Engineer: The target is a DUF2147 domain-containing protein from Aquabacterium sp.: MARILSTFLRRGALALSCLAGAAHAGDLPALAGRWLTANGNLEVDFQPCGDAWCGKVIRELGNQSMSRPGEAMDAADRAPIVGRTLVSDLRPGNCNTADDITYSLPSDCGTWYGTIYNRENGRSYDTTLQVDGEGRLVVRPYVGLPFIGRTLLWTRADDGLAPTAAGKPDTAHTAQAAK

The starting design is a 63-residue minibinder: MSSIEDLIRLIYKLLDAIENGNSFEEPVDLYEEIIEAAEELGISKEDVQSMIEIAYEIRKALN

Folding the sequences together gives this model.
Amino acid sequence: MARILSTFLRRGALALSCLAGAAHAGDLPALAGRWLTANGNLEVDFQPCGDAWCGKVIRELGNQSMSRPGEAMDAADRAPIVGRTLVSDLRPGNCNTADDITYSLPSDCGTWYGTIYNRENGRSYDTTLQVDGEGRLVVRPYVGLPFIGRTLLWTRADDGLAPTAAGKPDTAHTAQAAK
Amino acid sequence: MSSIEDLIRLIYKLLDAIENGNSFEEPVDLYEEIIEAAEELGISKEDVQSMIEIAYEIRKALN
């Protein structure tokens, strides 16, 4: 009885359904907002792009090589990176936990799938993204299968500014950094 | 020229690189080599990915 009435109310409010996509700020994915890349080179802002999510570079903070730690990157593409999309076509994993599944599939709810651009070698890779229990963005570029890849940890940037070039975000509140 | 034995050897080398390496480039290079070797043998990308996945799960279960 009550479900039939709620169905009719939903049909009568078609104009209101057009607004539902932006109604709840608390519905943003955990990856939304600004993050610093693992090597500290870039600040990346995740926001909607079409029917997916994208990470756009909003600041360039450093020039460390990803493949040769401590060395400067010799980028394959010399075009400016600020304003470019680094991570594209992010779509959420499957959150189906219904009991009709005969397999006990591992949940990939909270995991996002997309493409990441590696500016150093000019290649793009499939990637997974998820926010871990410590509030870090776990970025895992891979080829073929997700386990053929590398795990990178990105840290959340502050509200209006990237950390200064002298410090990393994860060291701003701790007395000890790795020596 | 590739053989099935060479392909299997490359797959195990890939799994070793995943477990022991800090570099993303080595696993990527090995995967690309595996795909090329599989193509020479007439093995599709999907089939070799299944072979890699099965090898990975077996190694994980034995460790």

Where do they meet?

Analyst: The binder's three helices cover target strand residues Arg123, Tyr125, Pro141 and Arg150, and a largely hydrophobic target loop from Tyr142 to Gly149. All structures and binding outcomes here are computational estimates, and none has been measured.

Engineer: What do F24L in helix 2 and Y56F in helix 3 do together?

Analyst: They are expected to reduce affinity sharply. Binder Phe24 originally nestles among target Tyr125, Pro141, Tyr142, Gly149 and Arg150, while binder Tyr56 rests on target Phe147. The variant cannot be placed reliably. Leucine may fill the broad pocket less well than a ring, but neither substitution is isolated.

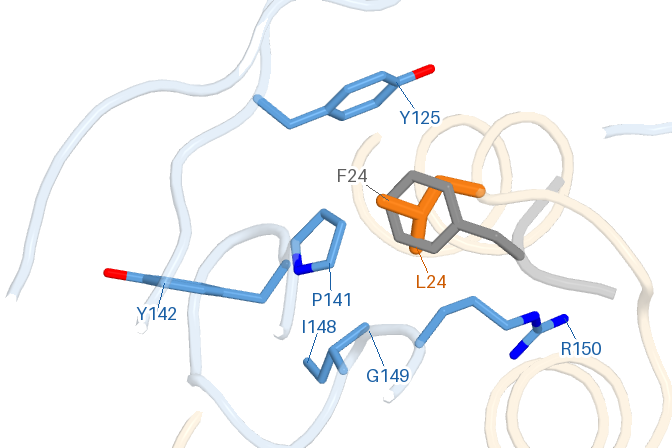
F24L, with the old side chain gray, the new one orange, and target residues including Tyr125, Tyr142 and Arg150 blue. These views use one predicted model apiece and draw its polar contacts as dashes; the text goes by what most predictions agree on, which may be fewer bonds.

Engineer: What about E25R in helix 2?

Analyst: Affinity is expected to fall. Binder Glu25 only grazes target Ser67, Asn118 and Asn121, and arginine finds no lasting partner. Such faint contacts do little to explain the loss.

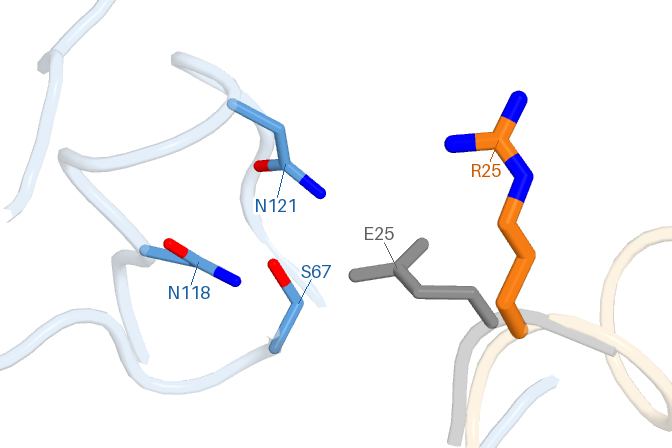
E25R beside target Ser67, Asn118 and Asn121.

Engineer: And F24V and Y31E in helix 2, with Q49H in helix 3?

Analyst: A large reduction in affinity is predicted, with no dependable binding arrangement. Valine shrinks the pocket-filling side chain, while glutamate puts a charge where binder Tyr31 lies against target Val143, Gly144 and Ile148. Either could weaken hydrophobic packing. Binder Gln49 only brushes target Gly144 and Leu145, though its replacement may also matter.

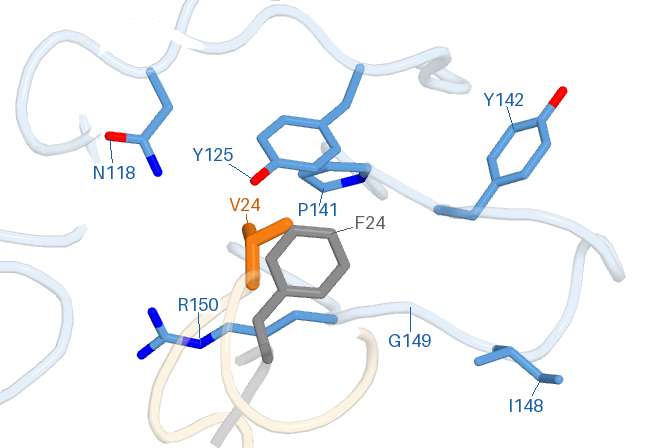
F24V with target residues including Tyr125, Pro141 and Tyr142.

Engineer: How does Y56P fare alone?

Analyst: It is expected to reduce affinity. Position 56 loses its hold on target Phe147, although binder Leu15 now reaches that ring and binder Gln49 meets target Leu145. Proline lacks a backbone hydrogen-bond donor, so it may also disturb helix 3.

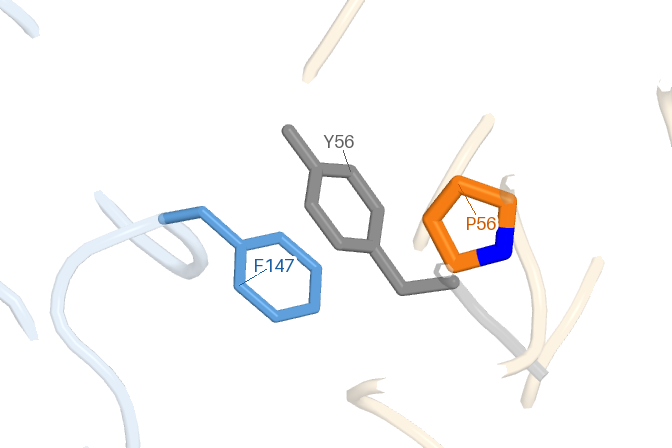
Y56P beside target Phe147.

Engineer: Suppose the starting design takes I18V in helix 1, with S50M and Y56R in helix 3.

Analyst: That is expected to enhance affinity, making this the best design so far. Binder Val18 still meets target Phe147 and Ile148, and binder Arg56 still lies on Phe147. Position 50 has no steady contact either way. Binder Leu15 gains target Phe147, and binder Gln49 and Glu53 gain target Leu145. Wider loop coverage may help, but no single substitution can take the credit.

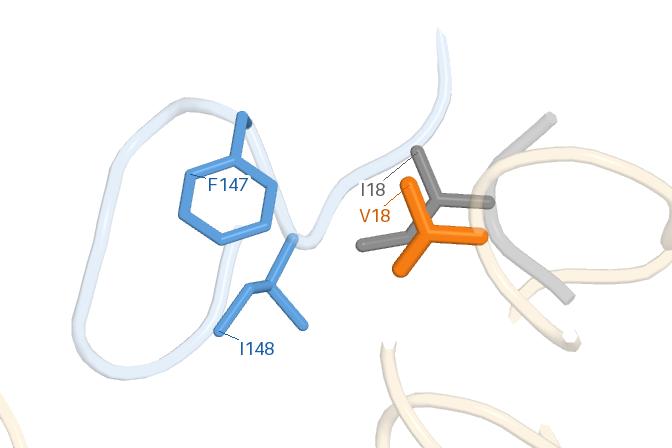
I18V beside target Phe147 and Ile148.

Engineer: Keeping those three, what does P27K in helix 2 do?

Analyst: Predicted affinity rises, and the substitution is kept. Binder Pro27 hardly reaches target Ile148, whereas lysine hydrogen-bonds to the backbone of target Gly149. Binder Gln49 also gains target Gly144, while binder Tyr31 loses target Ile148. The new bond is a plausible cause, as is removing proline from a helix.

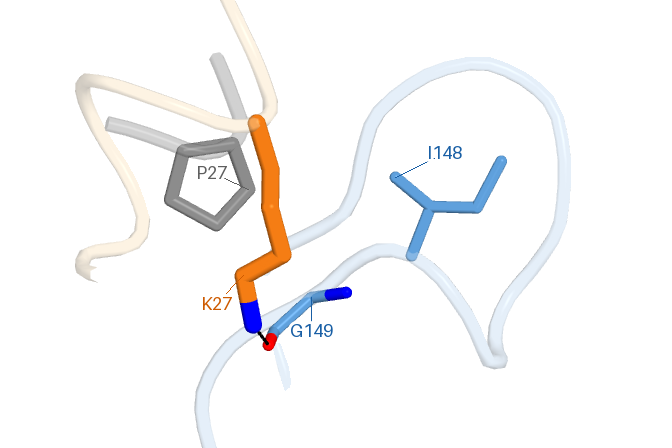
P27K beside target Ile148 and Gly149.

Engineer: What about L15I, Y31F and R56L, one in each helix?

Analyst: Together they are expected to reduce affinity greatly. Binder Ile15 loses leucine's contact with target Phe147, which binder Leu56 still touches. Binder Phe31 keeps target Val143 and Gly144 and regains Ile148. The lost packing at 15, missing hydroxyl at 31 or lost charge at 56 could each contribute.

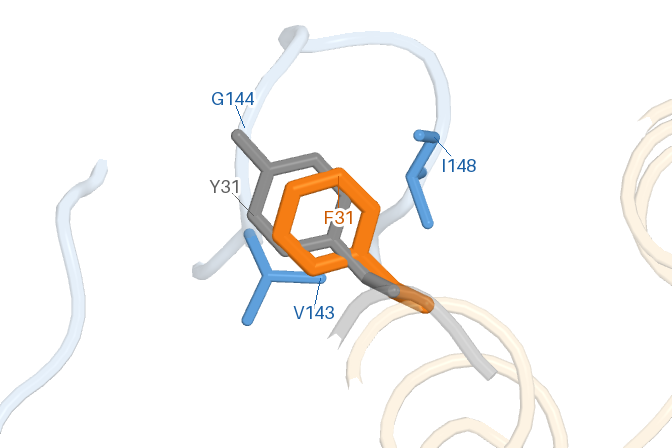
Y31F beside target Val143, Gly144 and Ile148.

Engineer: What happens with E32K in helix 2?

Analyst: Lower affinity is expected. Binder Glu32 forms a salt bridge with target Arg123, and lysine instead puts a positive charge beside that arginine. Attraction probably turns into repulsion.

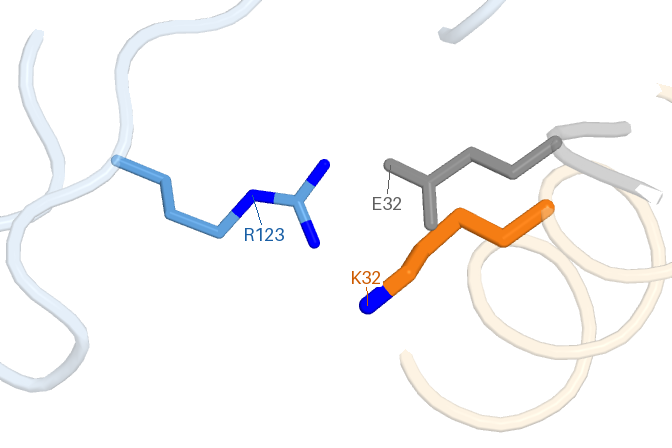
E32K beside target Arg123.

Engineer: And R56K?

Analyst: Predicted affinity is essentially unchanged, so arginine stays. Both residues lie against target Phe147, suggesting that either long, positively charged side chain can cover the ring.

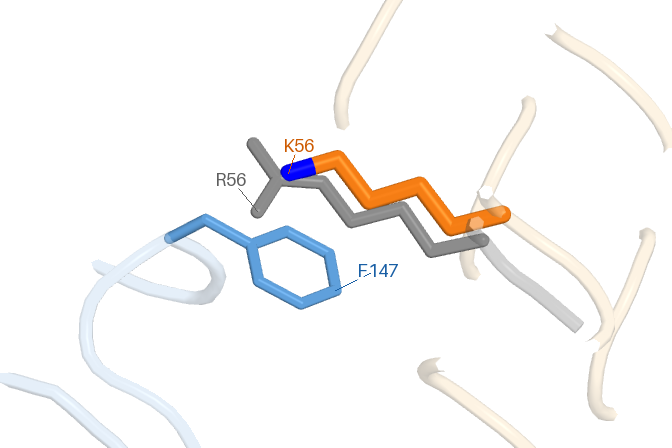
R56K beside target Phe147.

Engineer: How about Q49L with E53A, both in helix 3?

Analyst: The pair is expected to enhance affinity and joins the best design so far. Binder Leu49 keeps target Gly144 but loses Leu145, which binder Ala53 only skims where glutamate rests against it. These diminished contacts do not explain the gain. Less polar side chains may suit the hydrophobic loop, and both new residues favor helices.

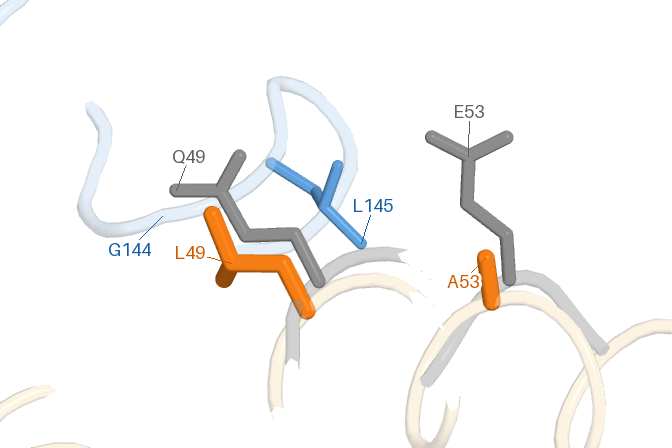
Q49L and E53A beside target Gly144 and Leu145.

Engineer: From there, what do V28P in helix 2 and L49I do?

Analyst: Expected affinity drops steeply, and the binder's placement becomes uncertain. Beforehand, binder Val28 sits against target Tyr125 and Val143, and binder Leu49 against target Gly144. Proline may distort helix 2 at the center of the interface, though isoleucine's branching near the backbone could also cost something.

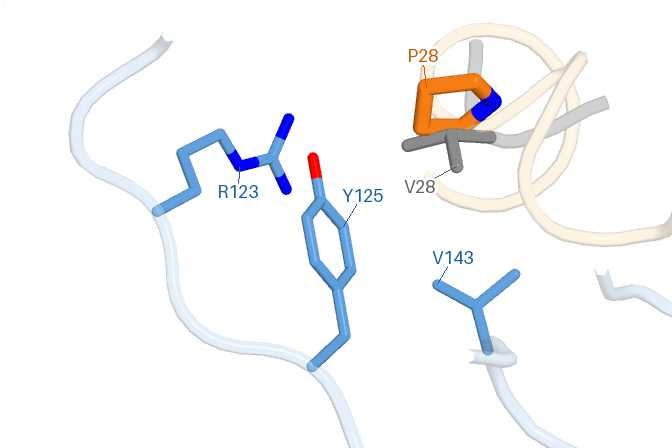
V28P, with the variant laid onto the earlier design's pose, beside target Arg123, Tyr125 and Val143.

Engineer: What about F24Y with Y31L?

Analyst: This design is expected to reduce affinity severely, and it yields no trustworthy complex. An added hydroxyl at 24 may fit poorly in the target pocket around Tyr125 and Pro141. Leucine at 31 also removes the ring covering target Val143 and Gly144. Their effects cannot be separated.

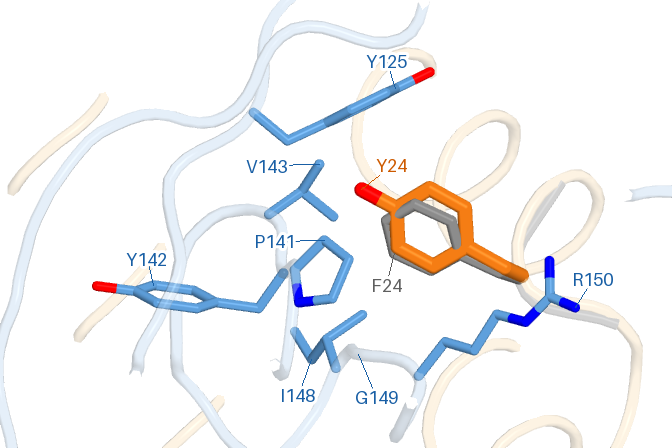
F24Y, with the variant overlaid on the earlier design's pose, among target residues including Tyr125, Pro141 and Tyr142.

Engineer: And R56Y, restoring the starting residue?

Analyst: No real change in affinity is predicted, and arginine is retained. Tyrosine covers target Phe147 as arginine does. This suggests that the earlier gain from I18V, S50M and Y56R owes little to position 56, although the surrounding sequence now differs.

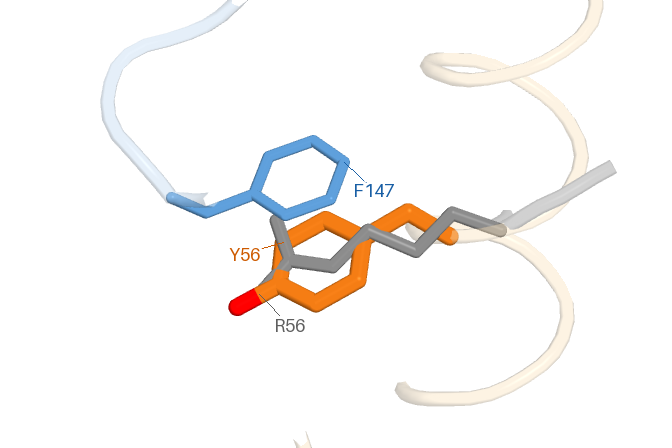
R56Y beside target Phe147.

Engineer: What comes of K27N and Y31M, plus I52F in helix 3?

Analyst: A large loss of affinity is expected, with no reliable pose to inspect. Asparagine may be too short to reproduce lysine's bond to target Gly149, and methionine offers no ring to target Val143 and Gly144. Phenylalanine could crowd the space where binder Ile52 meets target Leu145 and Phe147. Any of these might be responsible.

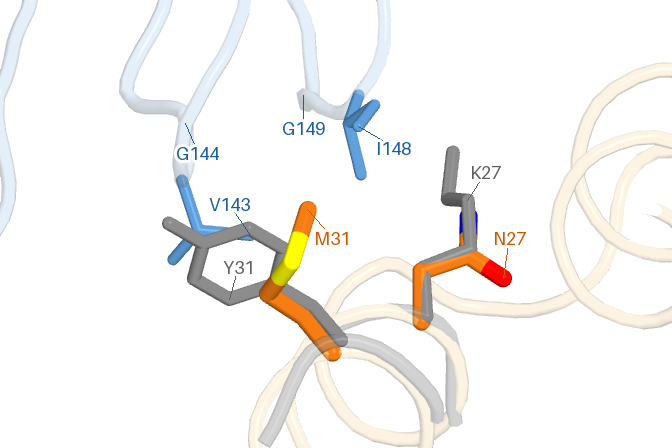
Y31M and K27N, with the variant laid onto the earlier design's pose, beside target Val143, Gly144, Ile148 and Gly149.

Engineer: Suppose R56Y comes with V48M in helix 3.

Analyst: Affinity is expected to hold about level, so neither is adopted. Neither valine nor methionine at binder position 48 engages the target steadily, and tyrosine again preserves the contact with target Phe147.

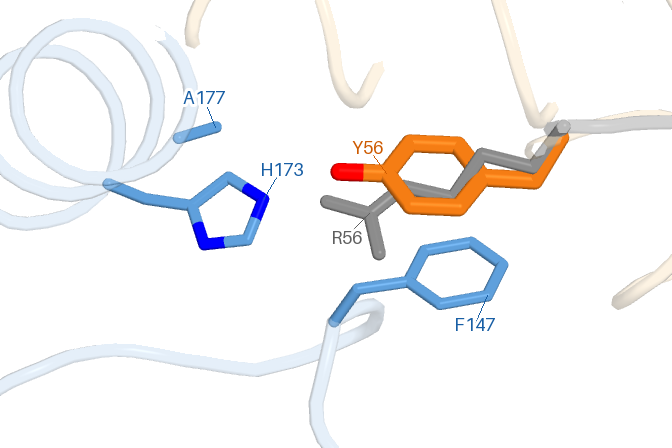
R56Y, with the old binder laid onto the new pose, shown with target Phe147, His173 and Ala177.

Engineer: What does V28L do alone?

Analyst: It is expected to reduce affinity sharply. Binder Leu28 keeps target Val143 but loses Tyr125, and binder Phe24, a helical turn away, loses target Pro141. The longer side chain seems to upset its neighbor's fit as well as its own, so being hydrophobic is apparently not enough here.

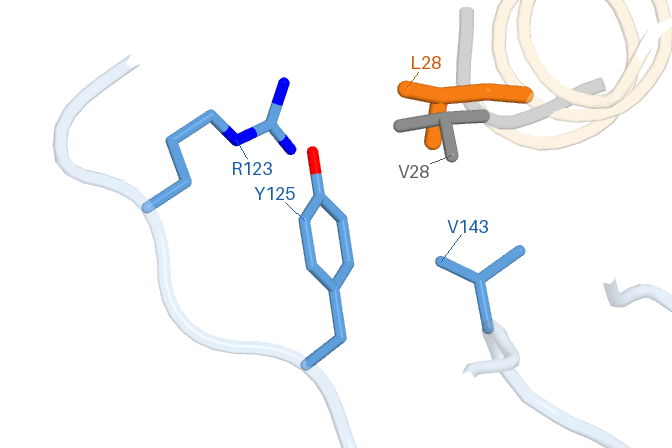
V28L beside target Arg123, Tyr125 and Val143.

Engineer: Which design is best overall?

Analyst: The one carrying I18V, P27K, Q49L, S50M, E53A and Y56R, which is expected to enhance affinity greatly over the start and has a confidently predicted interface: MSSIEDLIRLIYKLLDAVENGNSFEEKVDLYEEIIEAAEELGISKEDVLMMIAIAREIRKALN

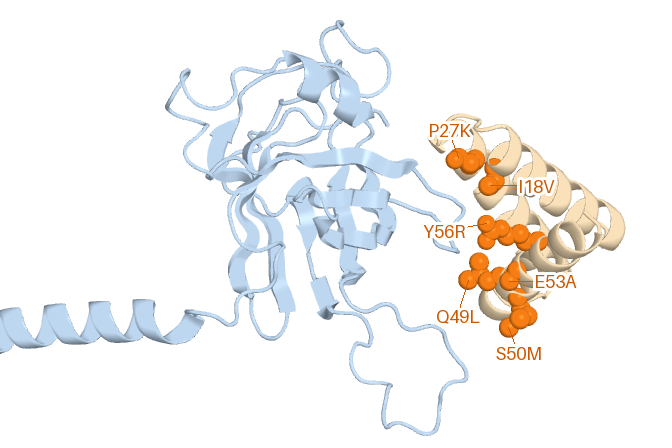
The final complex, with the target pale blue, the binder pale orange and side chains that differ from the start as orange spheres.

Engineer: So what does this target want from a binder?

Analyst: The predictions favor a closely fitted helix 2. Binder Phe24 fills the pocket around target Tyr125 and Pro141, compact Val28 meets target Tyr125 and Val143, and Tyr31 covers target Val143 and Gly144. Binder Lys27 donates a hydrogen bond to the backbone of target Gly149, and acidic Glu32 pairs with target Arg123.

On the other helices, they favor aliphatic side chains at binder positions 14, 15, 18, 49 and 52, around the target loop from Gly144 to Ile148. Binder position 56 accepts arginine, lysine or tyrosine against target Phe147.

They disfavor arginine at binder position 25, lysine at 32, leucine at 28 and proline in the contacting helices. Replacing binder Phe24 or Tyr31 also looks risky, though that evidence comes entirely from combined substitutions.